# Refining a minibinder against a bacterial DUF86 protein

Our target is a DUF86 domain-containing protein from bacteria.

Here is its sequence: MRGWFFMKNNDVEILKKIIGYCDDIELLKEKYNCSFESYENDISFQYSCNMCIIQIGELVGRLSDEFIEKYNAIPWHAIKGMRNLHAHDYENVDLEIVWNTLVEDIPYLKEQINKII

And here is our starting minibinder, 78 residues long: SLREYFRERVVKAFENLENIEKFLEELKERYGDTPFFNFAYGFIYLLYKKSQKASPEEREEYIEEAVEVLLYLEEIKQ

In silico complex, binder last:
Amino acid sequence: MRGWFFMKNNDVEILKKIIGYCDDIELLKEKYNCSFESYENDISFQYSCNMCIIQIGELVGRLSDEFIEKYNAIPWHAIKGMRNLHAHDYENVDLEIVWNTLVEDIPYLKEQINKII
Amino acid sequence: SLREYFRERVVKAFENLENIEKFLEELKERYGDTPFFNFAYGFIYLLYKKSQKASPEEREEYIEEAVEVLLYLEEIKQ
Repeated sequence: MRGWFFMKNNDVEILKKIIGYCDDIELLKEKYNCSFESYENDISFQYSCNMCIIQIGELVGRLSDEFIEKYNAIPWHAIKGMRNLHAHDYENVDLEIVWNTLVEDIPYLKEQINKII
Repeated sequence: SLREYFRERVVKAFENLENIEKFLEELKERYGDTPFFNFAYGFIYLLYKKSQKASPEEREEYIEEAVEVLLYLEEIKQ
């Protein structure tokens, strides 16, 4: 019996959906010329990306405890907690951090998930 | 212990906006190149915001969550 039997079919389907939203973020970045200037000045770009981050966080919340414990190099708790990014009184610094999340952490998350499934 | 050190830092950071802003800049300097830093940064700021409106018990929970994130960053940095 391989250890991957602890990765339930539900977890695999959740991970595939997370990858889908990561891909949606990549499509959005391509559509909007993949620049912080475009991001900070276009509320449609911001809201669309925020929706993807929200959905990723919701899906992370559905992952089994067994999976979360096994793959704890991914900060699942922090990812889940980011669902509310869009509602806070952040200055320009917060937009830059969200942008860096979209450019750096989201692609890395997809990469790490692909190593799992 | 590292956990107690981080807890003392988080308690101080969560006192006001000026403290959390200084703390986040220090985190960026120390952990800015670690994987998933930006998720951690954003989440710690969110925990600060929630702590400002929290009961004493809820505030302690948010502090402990932030400490767990710092322990994560330090472990991944190693």

Every structure and outcome we discuss is a computed prediction, plausible but unverified by measurement.

## Trial 1

With F36G and N38H, the binder is predicted to bind far less avidly than the starting design, our first template. In that template, the binder's Phe36 reaches from a loop to the target's Ile74, Pro75, Tyr108 and Leu109, while its Asn38, on helix 3, hydrogen-bonds to the target's Glu104 and Asp105. The variant has no reliable placement, and either swap could be responsible.

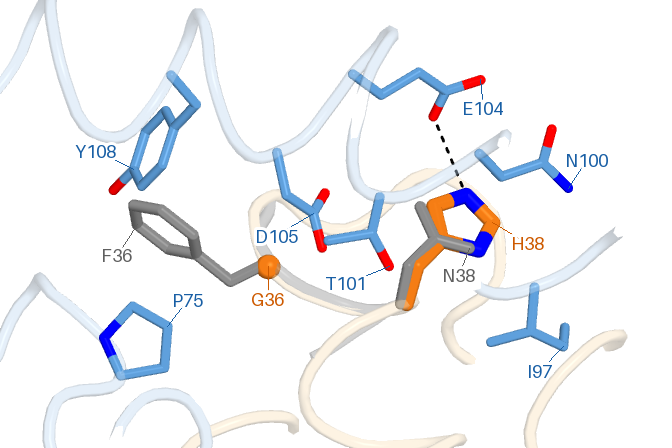
F36G and N38H, old side chains gray and new ones orange, with target residues including Pro75, Asp105 and Tyr108 in blue. Each close-up shows one of several predicted models, with close polar atoms joined by dashes; the description keeps to bonds found in a majority of the models.

## Trial 2

According to the prediction, the P35I and F36R variant binds far worse than the template. The binder's loop loses a proline that rests against the target's Tyr108, and no trustworthy arrangement emerges. Charged arginine probably suits the greasy patch around that tyrosine poorly, though losing proline's rigidity could also matter.

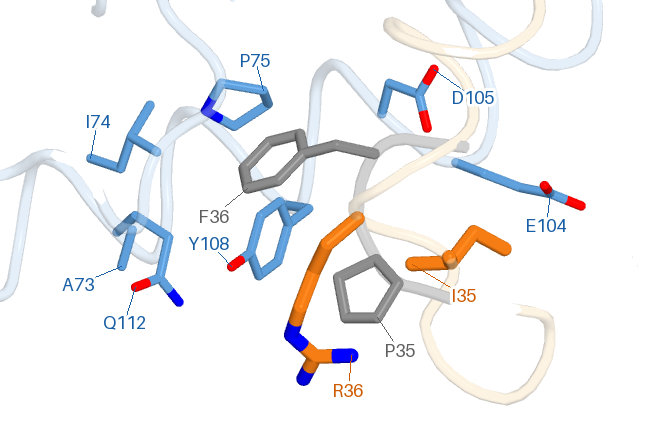
P35I and F36R beside the target's Ile74, Pro75 and Tyr108.

## Trial 3

Swap in P35I, F36D, F39Y and I76V, and the binder is now expected to bind far less readily. The template's Phe39 nestles among the target's Ile79, Met82 and Ile106, where a hydroxyl may be unwelcome. But the loop changes too, and without a dependable pose we cannot separate the effects.

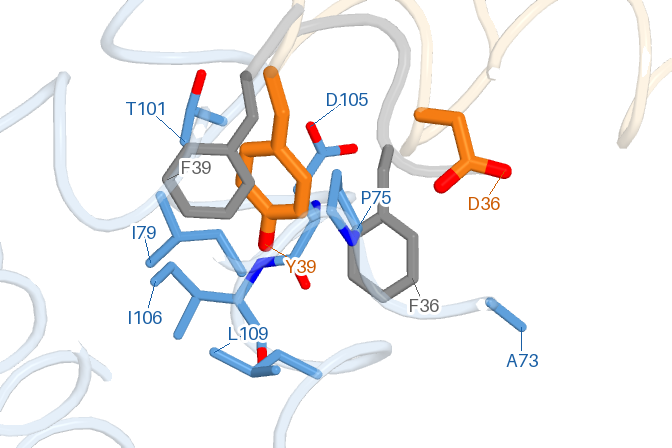
F36D and F39Y laid onto the template's pose, near the target's Pro75, Ile79 and Ile106.

## Trial 4

With S55T and Y72W, the modelled binder may well bind more avidly. On binder helix 4, Tyr72 touches the target's Ala73 and Pro75 and hydrogen-bonds to the Ala73 backbone. The larger tryptophan also reaches the target's Ile74 and bonds to its Asn72 backbone instead. Broader packing might help, although the swap at 55, away from the interface, could contribute. This becomes the template.

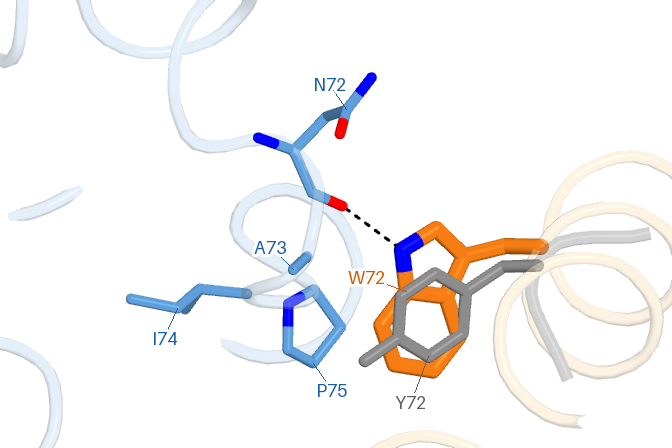
Y72W beside the target's Asn72, Ala73, Ile74 and Pro75.

## Trial 5

The prediction has the N38H and K49I variant binding far worse than the template. The binder's His38 still bonds to the target's Asp105, but loses asparagine's hydrogen bonds to Glu104 and the Asn100 backbone. Position 49 only grazes the target either way, so the lost bonds offer a plausible, unproven explanation.

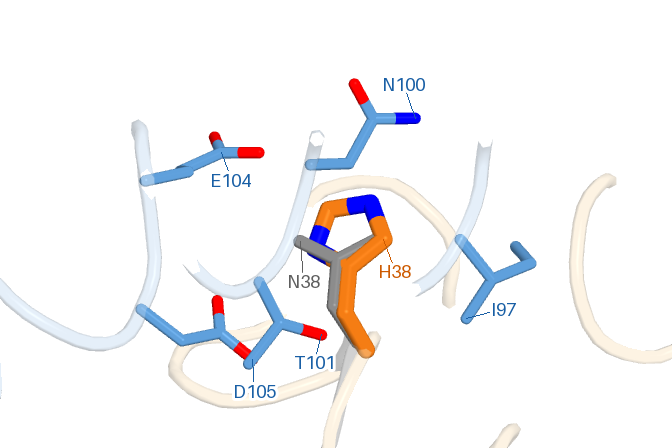
N38H among the target's Asn100, Glu104 and Asp105.

## Trial 6

Bring in F37Y, N38G, Y41F and F43M, all on helix 3; the binder is now predicted to bind less readily. Its Gly38 makes only backbone hydrogen bonds, Phe41 just brushes the target's Ile97, and binder Met43 misses the target's Gly81. Meanwhile, binder Tyr37 gains a hydrogen bond to the target's Glu104, perhaps cushioning those losses.

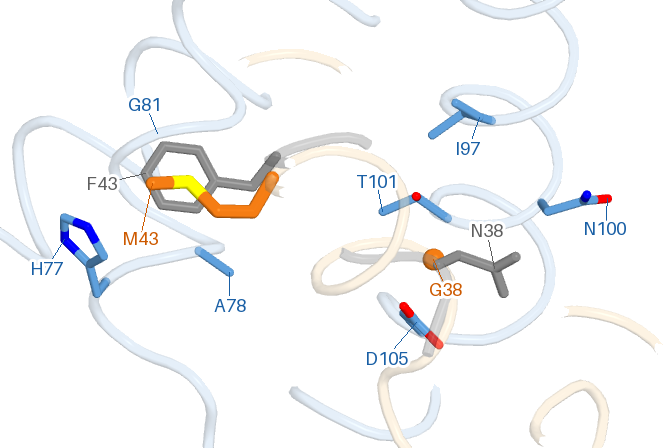
N38G and F43M with the target's His77, Ala78, Gly81 and Asp105.

## Trial 7

With F36I and E65D, we expect the binder to bind far less avidly. Isoleucine is hydrophobic but lacks phenylalanine's broad ring, and aspartate shortens the helix 4 side chain that hydrogen-bonds to the target's His77. Either might fall short of its partners, though the modelled complex is too uncertain to tell us.

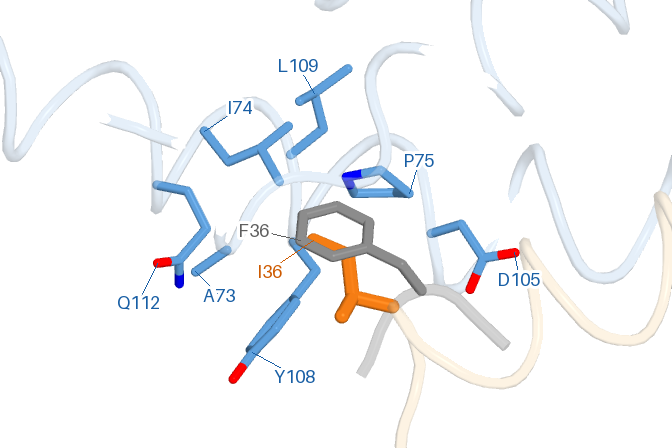
F36I near the target's Ile74, Pro75, Tyr108 and Leu109.

## Trial 8

According to the prediction, F36G and N38H, repeated on the current template, make binding far worse. Again the binder finds no convincing position. Its Thr55 and Trp72 apparently cannot compensate for removing the loop's ring and replacing Asn38.

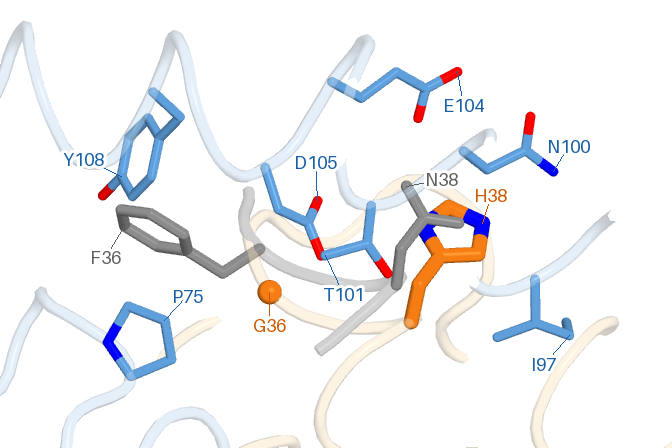
F36G and N38H with the target's Pro75, Glu104, Asp105 and Tyr108.

## Trial 9

Make the swaps L46S, K49H, W72L and E75R, and the modelled binder now binds more readily. Its Arg75 hydrogen-bonds to the target's Asn72 backbone, where glutamate makes no lasting contact, and its His49 settles against the target's Asn92. The smaller Ser46 gives up the target's Asn84, and binder Leu72 loses tryptophan's hydrogen bond and its contact with the target's Ile74. The gains seem to outweigh the losses, and all four swaps enter the template.

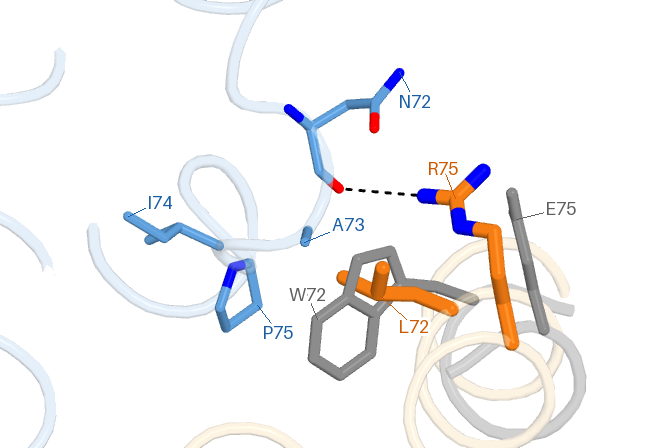
W72L and E75R beside the target's Asn72, Ala73 and Pro75.

## Trial 10

With F43Y and Q52R, the binder is predicted to bind about as before. Either ring at binder position 43 lies against the target's His77, Ala78 and Gly81, so the hydroxyl appears to add little. Position 52 stays clear of the target, and we keep the template.

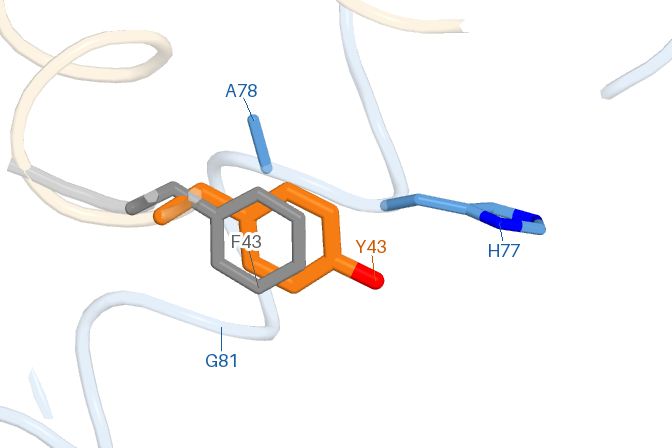
F43Y against the target's His77, Ala78 and Gly81.

## Trial 11

By the prediction, the F36E, N38E, E65D and V69E variant binds far worse than the template. It has no credible pose, so we reason from the old contacts. Binder Glu36 would bring charge to a hydrophobic patch, and its Glu38 would probably be repelled by the target's Glu104 and Asp105.

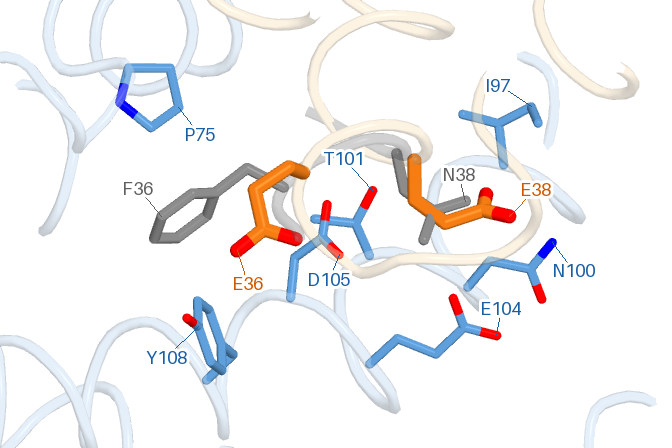
F36E and N38E laid onto the template's pose, near the target's Glu104, Asp105 and Tyr108.

## Trial 12

Introduce F37K, N38R, F39H and Y45R; the binder is now expected to bind far less readily. You might think positive charges would suit the target's Glu104 and Asp105, yet no reliable complex forms in the model. Arginine may be too long to replace binder Asn38, or histidine too polar to replace its Phe39.

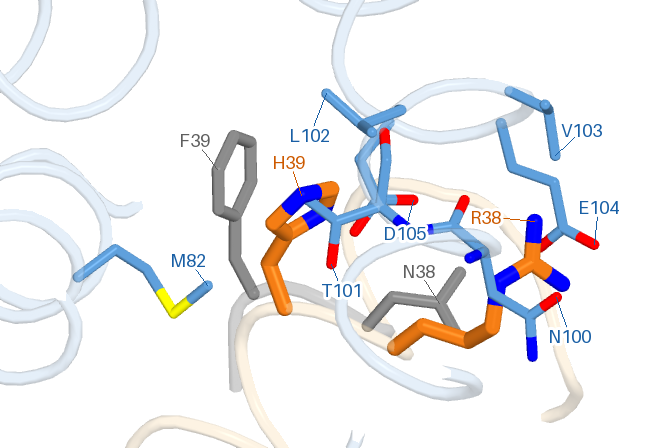
N38R and F39H laid onto the template's pose, near the target's Met82, Glu104 and Asp105.

## Trial 13

With F36V and Y41L, the modelled binder may well bind far less avidly. Both swaps trade rings for smaller branched side chains, one by the target's Tyr108 and the other by its Ile97. Thinner packing is a reasonable guess, but the new contacts are unresolved.

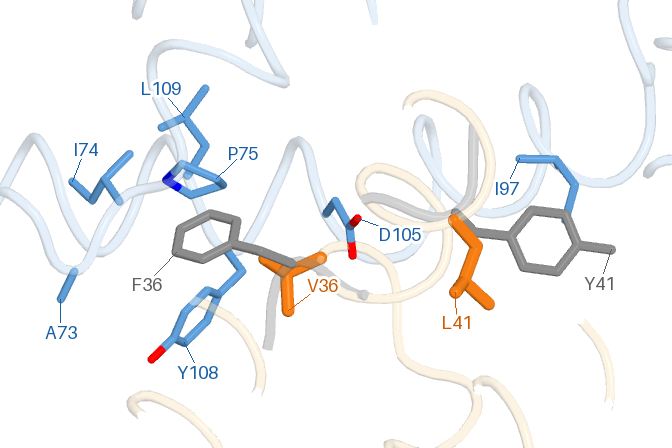
F36V and Y41L laid onto the template's pose, near the target's Pro75, Ile97 and Tyr108.

## Trial 14

According to the prediction, the N38R and F43M variant binds far worse than the template. It cannot be placed with any assurance. Binder Met43 is compatible with a defined pose in trial 6, which casts suspicion on the bulky Arg38 without isolating it.

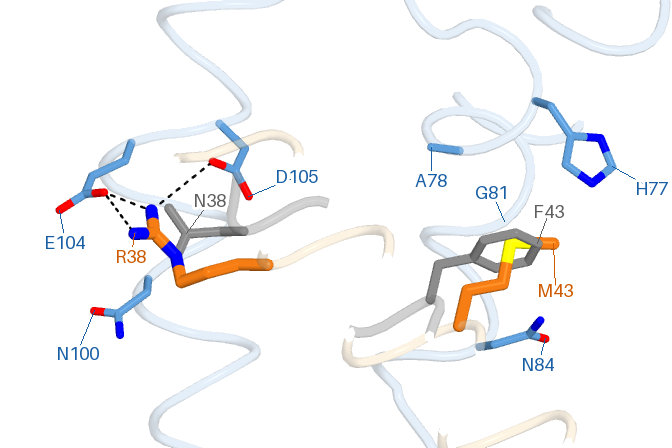
N38R and F43M with the target's His77, Gly81, Glu104 and Asp105.

## Trial 15

Swap in F43K and H49Y, and the binder is now predicted to bind far less readily. Where it would sit is unclear. A flexible, charged lysine probably replaces the flat ring over the target's Ala78 and Gly81 poorly, though tyrosine could also disturb the contact with the target's Asn92.

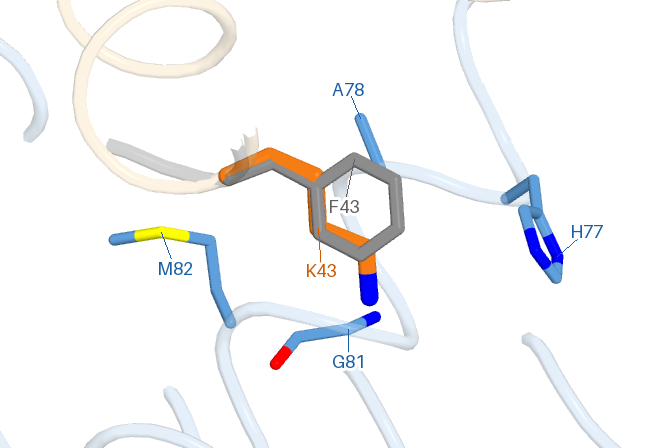
F43K laid onto the template's pose, near the target's His77, Ala78 and Gly81.

## Trial 16

With N38H and H49V, the binder is expected to bind far less avidly. Its His38 gains contact with the target's Ile97 but again forfeits the hydrogen bond to Glu104, while binder Val49 lets go of the target's Asn92. This echoes trial 5, although both trials also alter position 49.

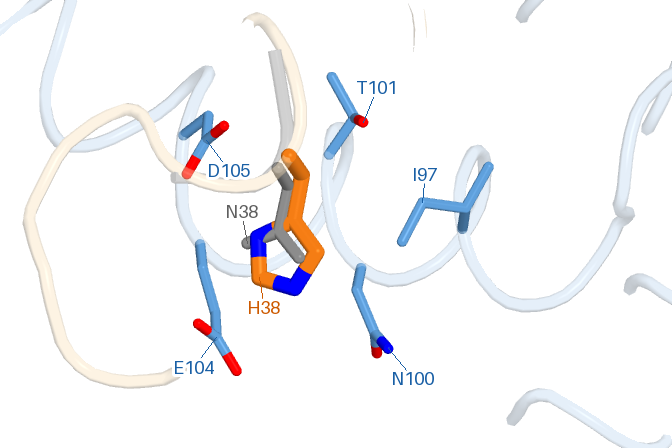
N38H among the target's Ile97, Glu104 and Asp105.

## Trial 17

The prediction has the Y41K and L72Y variant binding better than the template. Binder Lys41 still leans on the target's Ile97, presumably through its hydrocarbon stem, and the restored Tyr72 hydrogen-bonds to the target's Ala73 backbone, which leucine's side chain cannot do. The binder's Tyr45 and Ile76 also gain contact with the target's Ile97 and Ala73, respectively. We cannot divide the credit, and both swaps stay.

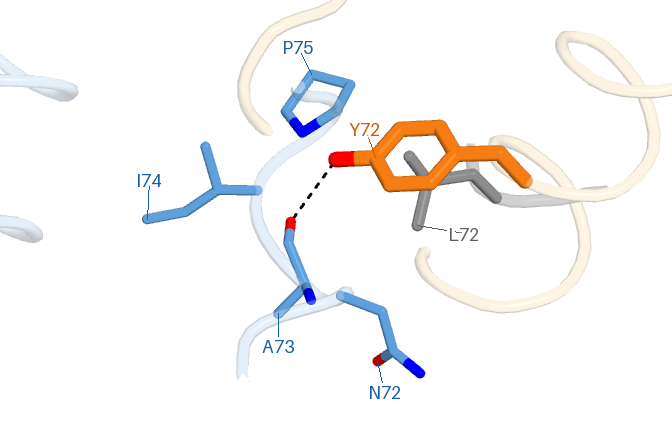
L72Y beside the target's Asn72, Ala73 and Pro75.

## What this target wants

That last variant is our best design, predicted to bind far better than the start. It carries Y41K, L46S, K49H, S55T and E75R.

Here is its sequence: SLREYFRERVVKAFENLENIEKFLEELKERYGDTPFFNFAKGFIYSLYHKSQKATPEEREEYIEEAVEVLLYLERIKQ

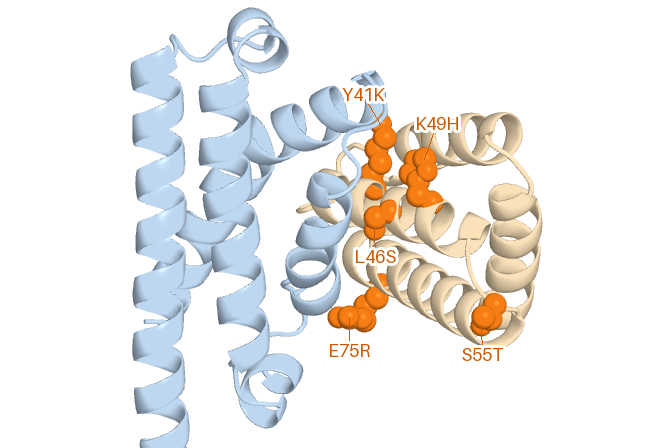
The final complex, target pale blue and binder pale orange, with side chains that differ from the start as orange spheres.

So what do we take away? The predictions favor keeping the binder's central trio: Phe36 on the target's hydrophobic patch around Pro75 and Tyr108, Phe39 against the target's Ile79, Met82 and Ile106, and a compact, neutral Asn38 bonding to the target's Glu104 and Asp105. They also favor an aromatic ring at binder position 43 and, less conclusively, glutamate at 65 reaching the target's His77.

The edges look more adaptable. There, the favored combination has binder Tyr72 and Arg75 hydrogen-bonding to the backbone of a target loop, with binder Lys41 and Tyr45 covering the target's Ile97. Remembering that these swaps always come in groups, the predictions advise against removing the ring at 36, putting histidine or a charge at 38, or making 39 more polar.